# A nanobody meets a Kordia acyl carrier protein

Our starting design is a nanobody that rests its CDR1 and CDR2 loops against a largely helical face of the target, an acyl carrier protein from Kordia. All the structures and binding effects here come from computation, not experiment.

The nanobody: QVQLVETGGGLVQAGGSLRLSCATSGFTFIISTMGWYRQAPGKERELVASIGITGRTKYADSVKGRFTISRDNAKNTISLEMNSLKPDDTAVYYCNIRALDYDIGTNWGQGTQVTVSS

The target: MNNNQNLLKEKIAKVLTEVLSRNVQPNELTNEVDLINEIGLNSLQFLEFILEVENEFDIEIDVGNLDLRYFKKYMYLEKFISECIAEK

The predicted pose of the binder on its target:
């Protein structure tokens, strides 16, 4: 994991902390962790999370290309966000 | 095991259109960059178009503006809409994961024949 991926994980944990109103540490975001069932994003918080990620990273996320399966494993979500950042 | 099934080819007159489809299984589609390739008789297989996981596309210069690649993550499929077809587009068309993402070696489908008559 390079320095950019470490920083990405820290910012995602920050966004999750704000959306869930509980402390989410970066080390909770293991590659296999399920953001819905283990971290605990519900349907409304899912939309809030996307908006806050767009704001945090100054990116646009095309919801039509955002598969909910990206949230079943943190590594999937991280790869998607990383690609969005690289494309801006 | 990776499976790739190409459909939609056929015989069309120059200037015509075709839409190719690729059904995939046996790999994690939503994190894979996908491509359409083609191979004419006696020539090497060449990348025609690719599409990343965010929907970003890239095209070979020879097809830019005429071909459109798309993906459907819900169905694990990619498509290639081909317009303004030319005889030089005649080839067998294949879909695959971009080799740069995986060492998938020689795992190719049967492809779909596109023949463009003048």
């Amino acid at each position: 994991m390079n320095n950019n991926q470490n920083l990405l994980k820290e910012k995602i944990a920050k966004v999750l902390t704000e959306v869930l109103s509980r402390n989410v540490q970066p080390n909770e975001l293991t590659n296999e962790v399920d953001l819905i069932n283990e971290i605990g994003l519900n349907s409304l918080q899912f939309l809030e999370f996307i908006l806050e990620v767009e704001n945090e990273f100054d990116i646009e996320i095309d919801v039509g290309n955002l598969d909910l399966r990206y949230f079943k494993k943190y590594m999937y979500l991280e790869k998607f966000i990383s690609e969005c950042i690289a494309e801006k | 095991q990776v499976q790739l099934v190409e459909t939609g080819g056929g015989l069309v007159q120059a200037g015509g259109s075709l839409r190719l489809s690729c059904a995939t299984s046996g790999f994690t589609f939503i994190i894979s960059t996908m491509g359409w390739y083609r191979q004419a008789p006696g020539k090497e297989r060449e990348l025609v178009a690719s599409i990343g996981i965010t929907g970003r596309t890239k095209y070979a210069d020879s097809v830019k503006g005429r071909f459109t690649i798309s993906r459907d993550n819900a169905k694990n499929t990619i498509s290639l809409e081909m317009n303004s077809l030319k005889p030089d587009d005649t080839a067998v068309y294949y879909c695959n994961i971009r080799a740069l993402d995986y060492d998938i070696g020689t795992n190719w489908g049967q492809g779909t024949q596109v023949t463009v008559s003048s």

We number sequentially along each chain, without an antibody scheme. In CDR1, Thr28 touches target Tyr76, Ile30 lies against target Arg69, Tyr70 and Tyr76, and Ile31 meets target Tyr76 and Lys79. In CDR2, Ile53 contacts target Lys79, Phe80 and Glu83. Its neighbour Thr54 sits among target Phe80, Glu83, Cys84 and Glu87, hydrogen bonding to the last, which binder Arg56 also contacts. Framework Asn73 touches target Asp67 and makes a backbone hydrogen bond to target Arg69.

## p.Ile30Val + p.Ile31Met

According to the prediction, the p.Ile30Val + p.Ile31Met mutant binds worse than the start, which remains our working design. Valine shortens one side chain beside the target's tyrosines, and methionine makes the next more flexible. The mutant cannot be placed reliably, so its contacts are unknown.

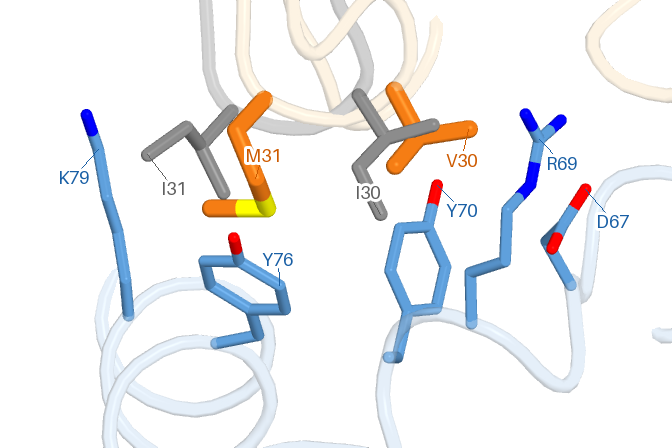
Here is p.Ile30Val + p.Ile31Met near target Tyr70, Tyr76 and Lys79, with old side chains gray, new ones orange and target residues blue. The close-ups each come from a single predicted structure, whose polar contacts are dashed; the text counts only contacts that most of the models share.

## p.Ile53Met + p.Arg56Ser

If we introduce p.Ile53Met + p.Arg56Ser, we see much tighter predicted binding. Methionine keeps isoleucine's contacts and also reaches target Tyr70, plausibly because it is longer and unbranched. Serine only grazes target Glu87, where arginine rested. We cannot yet divide the credit, and both changes enter the working design.

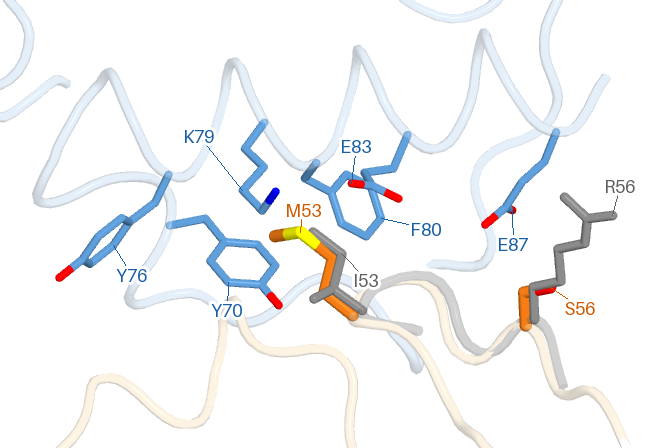
We see p.Ile53Met + p.Arg56Ser with target Tyr70, Phe80 and Glu87.

## p.Ile30Phe

The computed outcome of p.Ile30Phe for target engagement is a large loss. Like isoleucine, phenylalanine touches target Arg69, Tyr70 and Tyr76 and makes a backbone hydrogen bond to Tyr70. Binder Met53 even gains one to that tyrosine, so the contacts do not explain the loss.

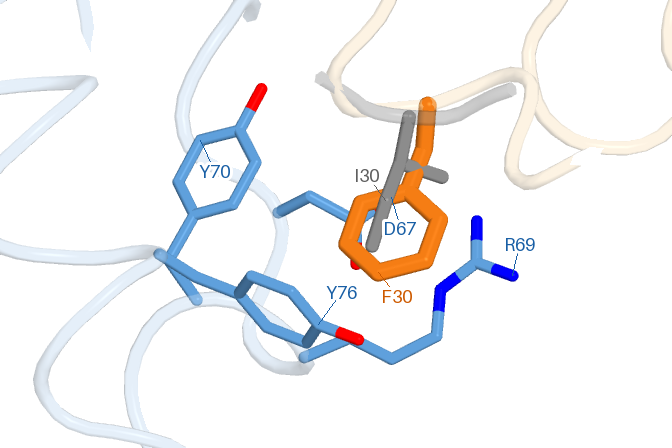
This is p.Ile30Phe beside target Arg69, Tyr70 and Tyr76.

## p.Ile30Glu + p.Ile31Glu

The binder bearing p.Ile30Glu + p.Ile31Glu is expected to stick far less well than the working design. No dependable bound arrangement emerges. Both isoleucines lay against target Tyr76, and burying two carboxylates there would presumably mean a costly loss of their surrounding water.

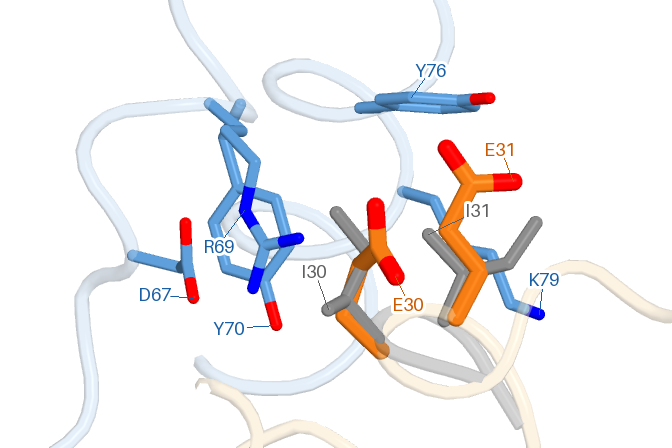
Laid onto the earlier design's pose, p.Ile30Glu + p.Ile31Glu appears beside target Tyr70, Tyr76 and Lys79.

## p.Met53Leu + p.Thr54Ser

According to the structural model, p.Met53Leu + p.Thr54Ser sharply decreases binding. Leucine has less reach than methionine, and serine lacks threonine's methyl group. Both might loosen the fit around target Phe80, but the mutant's placement is too uncertain to tell.

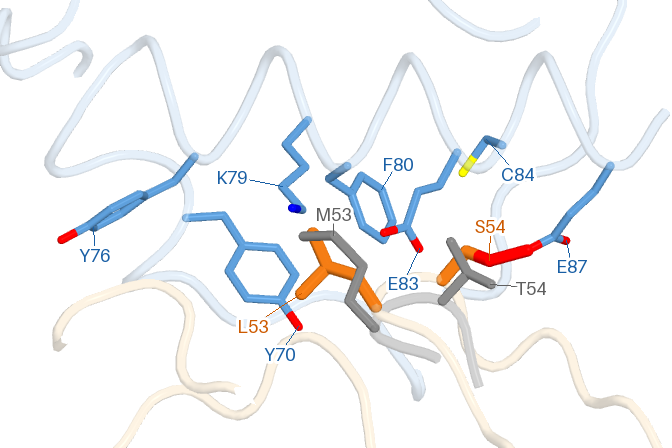
Target Tyr70, Phe80 and Glu87 accompany p.Met53Leu + p.Thr54Ser.

## p.Ile30Phe + p.Ile31Ala

The prediction has p.Ile30Phe + p.Ile31Ala binding far worse than the working design. Phenylalanine keeps its neighbours but loses the backbone hydrogen bond to target Tyr70, and the small alanine no longer reaches target Lys79. Binder Asn73 also loses its bond to target Arg69. New hydrogen bonds to target Lys79 and Glu83 apparently cannot compensate.

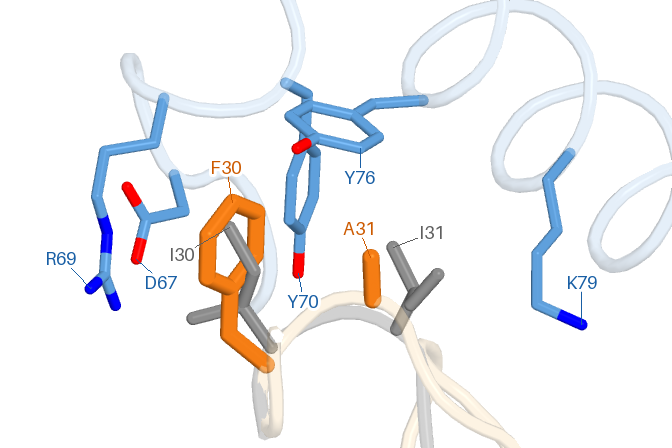
Here is p.Ile30Phe + p.Ile31Ala with target Arg69, Tyr70, Tyr76 and Lys79.

## p.Thr54Ile

Introduce p.Thr54Ile, and modelled binding becomes much looser. In the working design, threonine hydrogen bonds to target Glu87 and has a backbone bond to target Asn65. Isoleucine keeps the backbone bond and touches more of the target, but has no hydroxyl for the glutamate, a likely cost. Binder Ile30 also loses contact with target Tyr76.

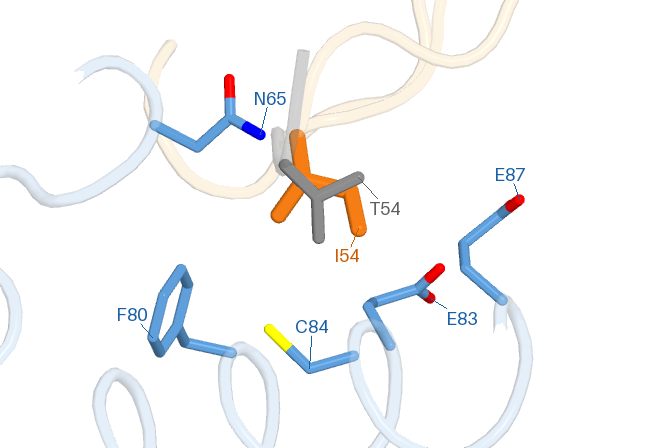
We see p.Thr54Ile among target Asn65, Phe80 and Glu87.

## p.Thr54Arg + p.Ser56Gly

For p.Thr54Arg + p.Ser56Gly, the predicted result is a steep drop in engagement, with no trustworthy picture of the complex. Arginine might seem suited to the target's glutamates, but it may be too large for threonine's place, while glycine may slacken the loop.

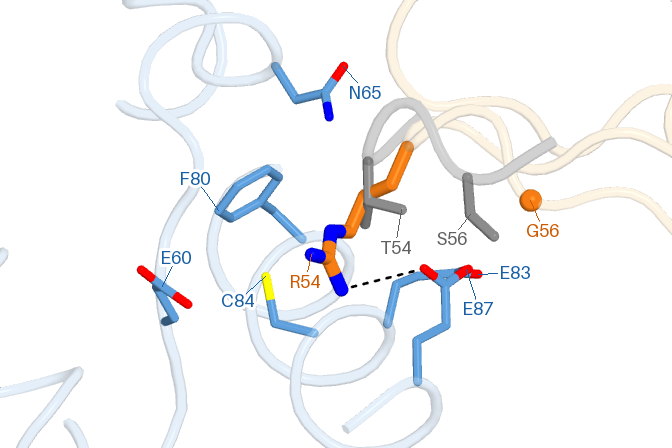
This is p.Thr54Arg + p.Ser56Gly near target Phe80, Glu83 and Glu87.

## p.Thr54Leu

The binder carrying p.Thr54Leu is computed to hold on far more weakly than the working design. Leucine touches threonine's neighbours but loses the hydrogen bonds to target Asn65 and Glu87, and binder Ile30 again leaves target Tyr76. Extra hydrocarbon seems a poor substitute for the hydroxyl.

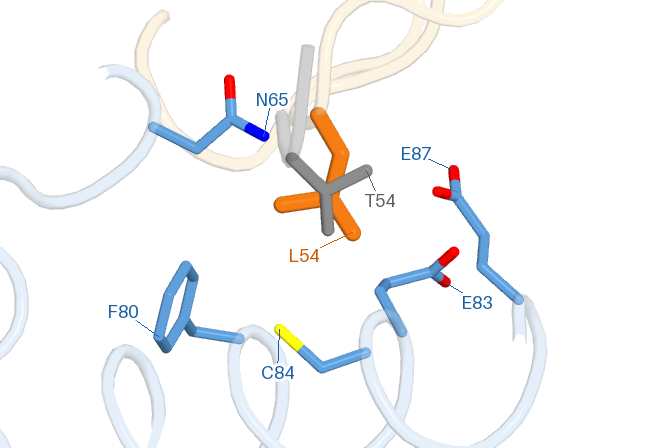
Target Asn65, Phe80 and Glu87 are drawn around p.Thr54Leu.

## p.Thr33Ile + p.Ser56Arg

In the model, p.Thr33Ile + p.Ser56Arg greatly reduces binding. Binder position 33 has no stable target contact before or after, and arginine restores fuller contact with target Glu87. These contacts offer no explanation, and we cannot blame either change alone.

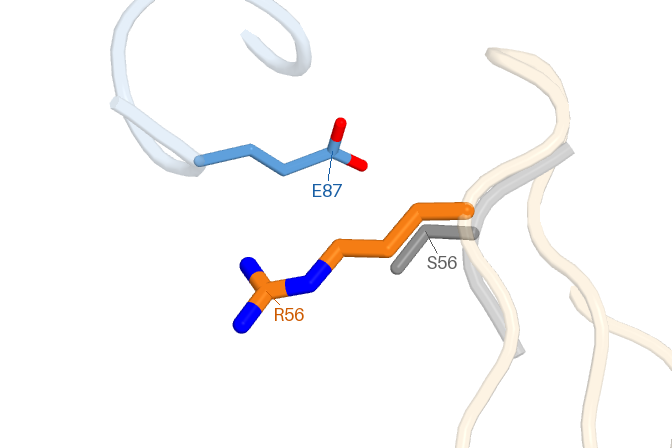
The p.Ser56Arg change appears beside target Glu87.

## p.Thr28Ser + p.Met53Ile

By prediction, the p.Thr28Ser + p.Met53Ile mutant binds far worse than the working design, and its position on the target is unresolved. Serine removes a methyl group beside target Tyr76. Isoleucine did not reach target Tyr70 in the starting design and may fall short again.

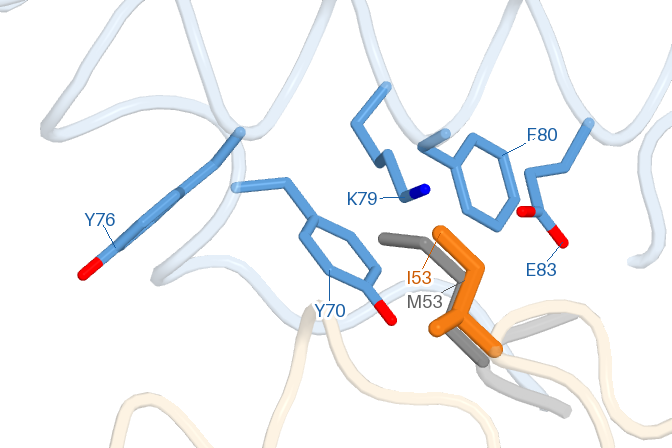
Here is p.Met53Ile with target Tyr70, Lys79 and Phe80.

## p.Met53Ser

If we make p.Met53Ser, we get much looser computed binding and no convincing placement. Methionine spans target Tyr70, Lys79, Phe80 and Glu83. A short, polar serine probably leaves those aromatic rings and side-chain stems uncovered.

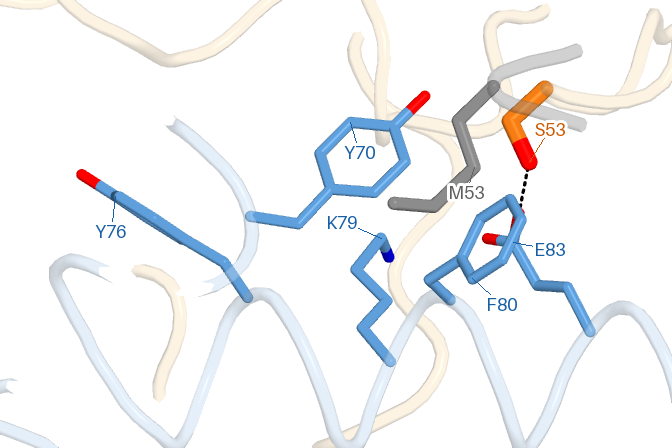
We see p.Met53Ser facing target Tyr70, Lys79, Phe80 and Glu83.

## p.Met53Leu

The modelled effect of p.Met53Leu on engagement is a large loss. Leucine is hydrophobic, similar to methionine in size, and still contacts target Lys79, Phe80 and Glu83, but it misses Tyr70. Because this change stands alone, it suggests that methionine's reach and shape matter beyond simple greasiness.

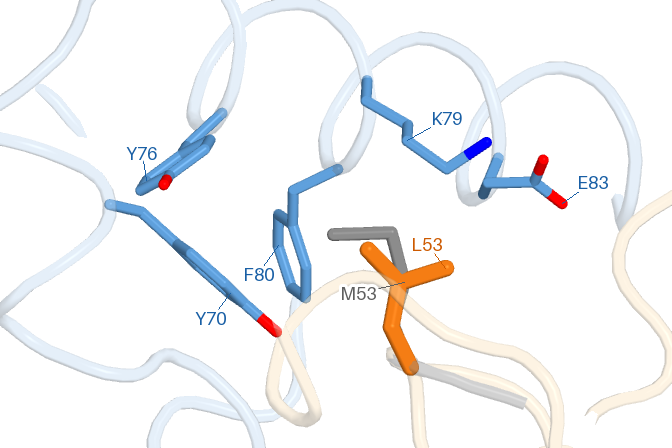
This is p.Met53Leu near target Tyr70, Lys79, Phe80 and Glu83.

## p.Ile31Asn + p.Ser56Arg

With p.Ile31Asn + p.Ser56Arg, the binder is predicted to stick much less well than the working design. A polar amide may poorly replace isoleucine against target Tyr76 and Lys79. With arginine also returning and no reliable structure, the cause remains open.

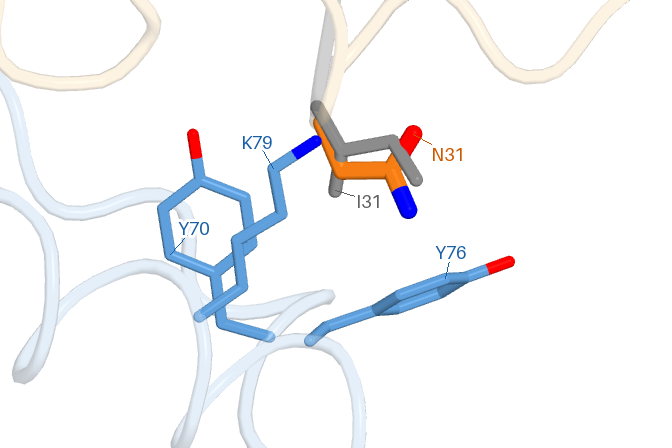
The p.Ile31Asn change is shown with target Tyr70, Tyr76 and Lys79.

## p.Ile31Glu

According to the structural model, p.Ile31Glu strongly decreases binding. You might expect a salt bridge to target Lys79, but none appears. Glutamate still touches target Tyr76 and trades isoleucine's packing against the lysine for a backbone hydrogen bond. This spot seems to prefer a nonpolar partner.

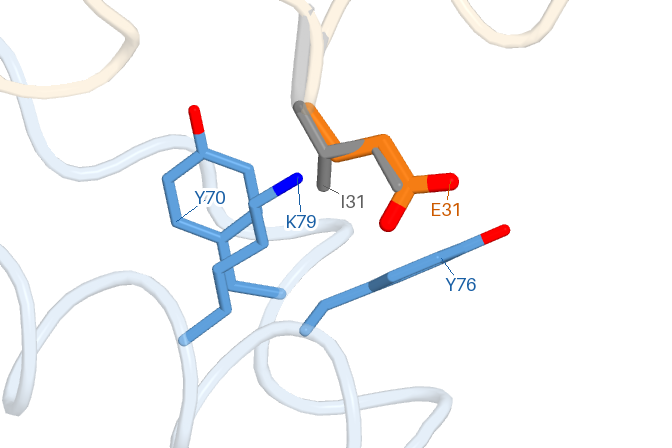
Target Tyr70, Tyr76 and Lys79 accompany p.Ile31Glu.

## p.Ile30Phe + p.Thr54Asn

The p.Ile30Phe + p.Thr54Asn mutant is predicted to bind far worse than the working design. Phenylalanine keeps isoleucine's contacts, while asparagine hydrogen bonds to the backbone of target Glu83 instead of to Glu87. Other hydrogen bonds form, but binder Thr28 loses target Tyr76 and binder Ile31 loses target Lys79. Phenylalanine was costly alone, so asparagine's share is unclear.

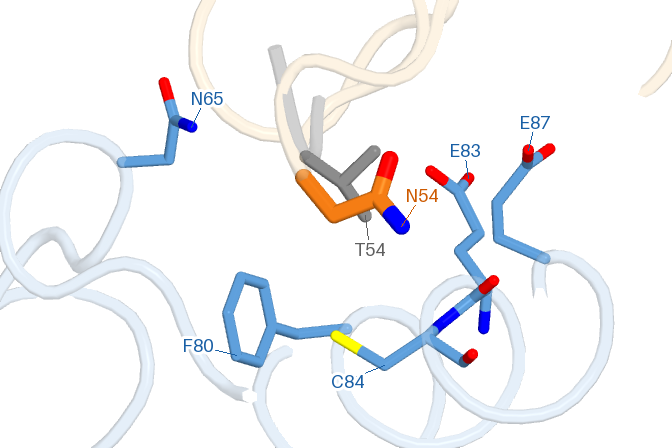
Here is p.Thr54Asn among target Asn65, Glu83 and Glu87.

## p.Ser56Lys

If we introduce p.Ser56Lys, we see tighter predicted binding. Lysine rests against target Glu87, which serine only brushed, and binder Asn73 gains a hydrogen bond to target Asp67. A long, positive side chain plausibly suits the acidic surface around Glu87, although no salt bridge appears. Lysine joins the working design.

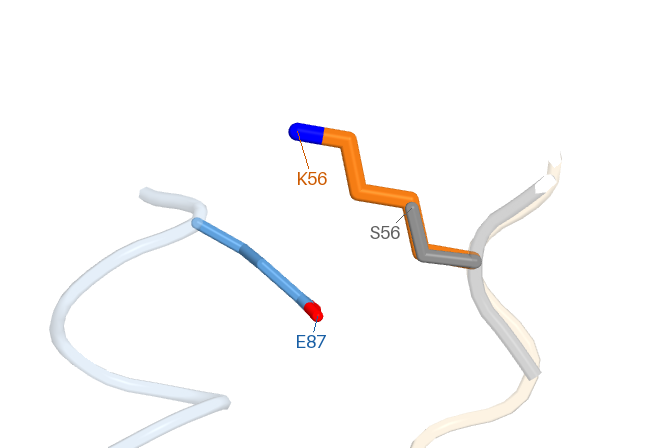
We see p.Ser56Lys beside target Glu87.

## p.Ile31Asp

The computed outcome of p.Ile31Asp is a large loss of engagement relative to this updated working design. Like glutamate, aspartate keeps contact with target Tyr76 but exchanges packing against target Lys79 for a backbone hydrogen bond, again suggesting a nonpolar preference. Binder Asn73 also loses its bond to target Asp67.

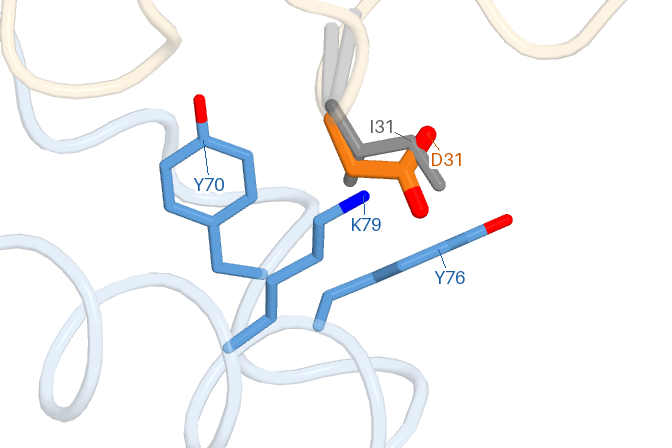
This is p.Ile31Asp near target Tyr70, Tyr76 and Lys79.

## p.Ile53Met + p.Arg56Lys

Our best design overall differs from the start by p.Ile53Met + p.Arg56Lys. It is predicted to bind far better than the start, with a confidently modelled interface.

Its sequence: QVQLVETGGGLVQAGGSLRLSCATSGFTFIISTMGWYRQAPGKERELVASIGMTGKTKYADSVKGRFTISRDNAKNTISLEMNSLKPDDTAVYYCNIRALDYDIGTNWGQGTQVTVSS

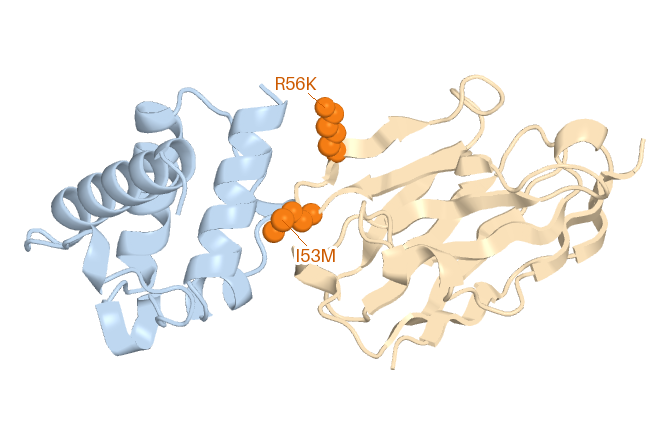
The whole final complex shows the target in pale blue, the binder in pale orange and the p.Ile53Met + p.Arg56Lys side chains as orange spheres.

So what does this target want? In CDR1, the predictions favor isoleucines at 30 and 31, covering target Arg69, Tyr70, Tyr76 and Lys79. In CDR2, they favor a long, flexible methionine at 53 reaching target Tyr70 and Phe80, a compact threonine at 54 hydrogen bonding to target Glu87, and lysine over serine at 56 beside that glutamate. Binder Thr28 and Asn73 add contacts, though neither is tested alone.

The predictions argue against phenylalanine at binder position 30, acids at 31, leucine or serine at 53, and larger hydrocarbon side chains in place of threonine at 54.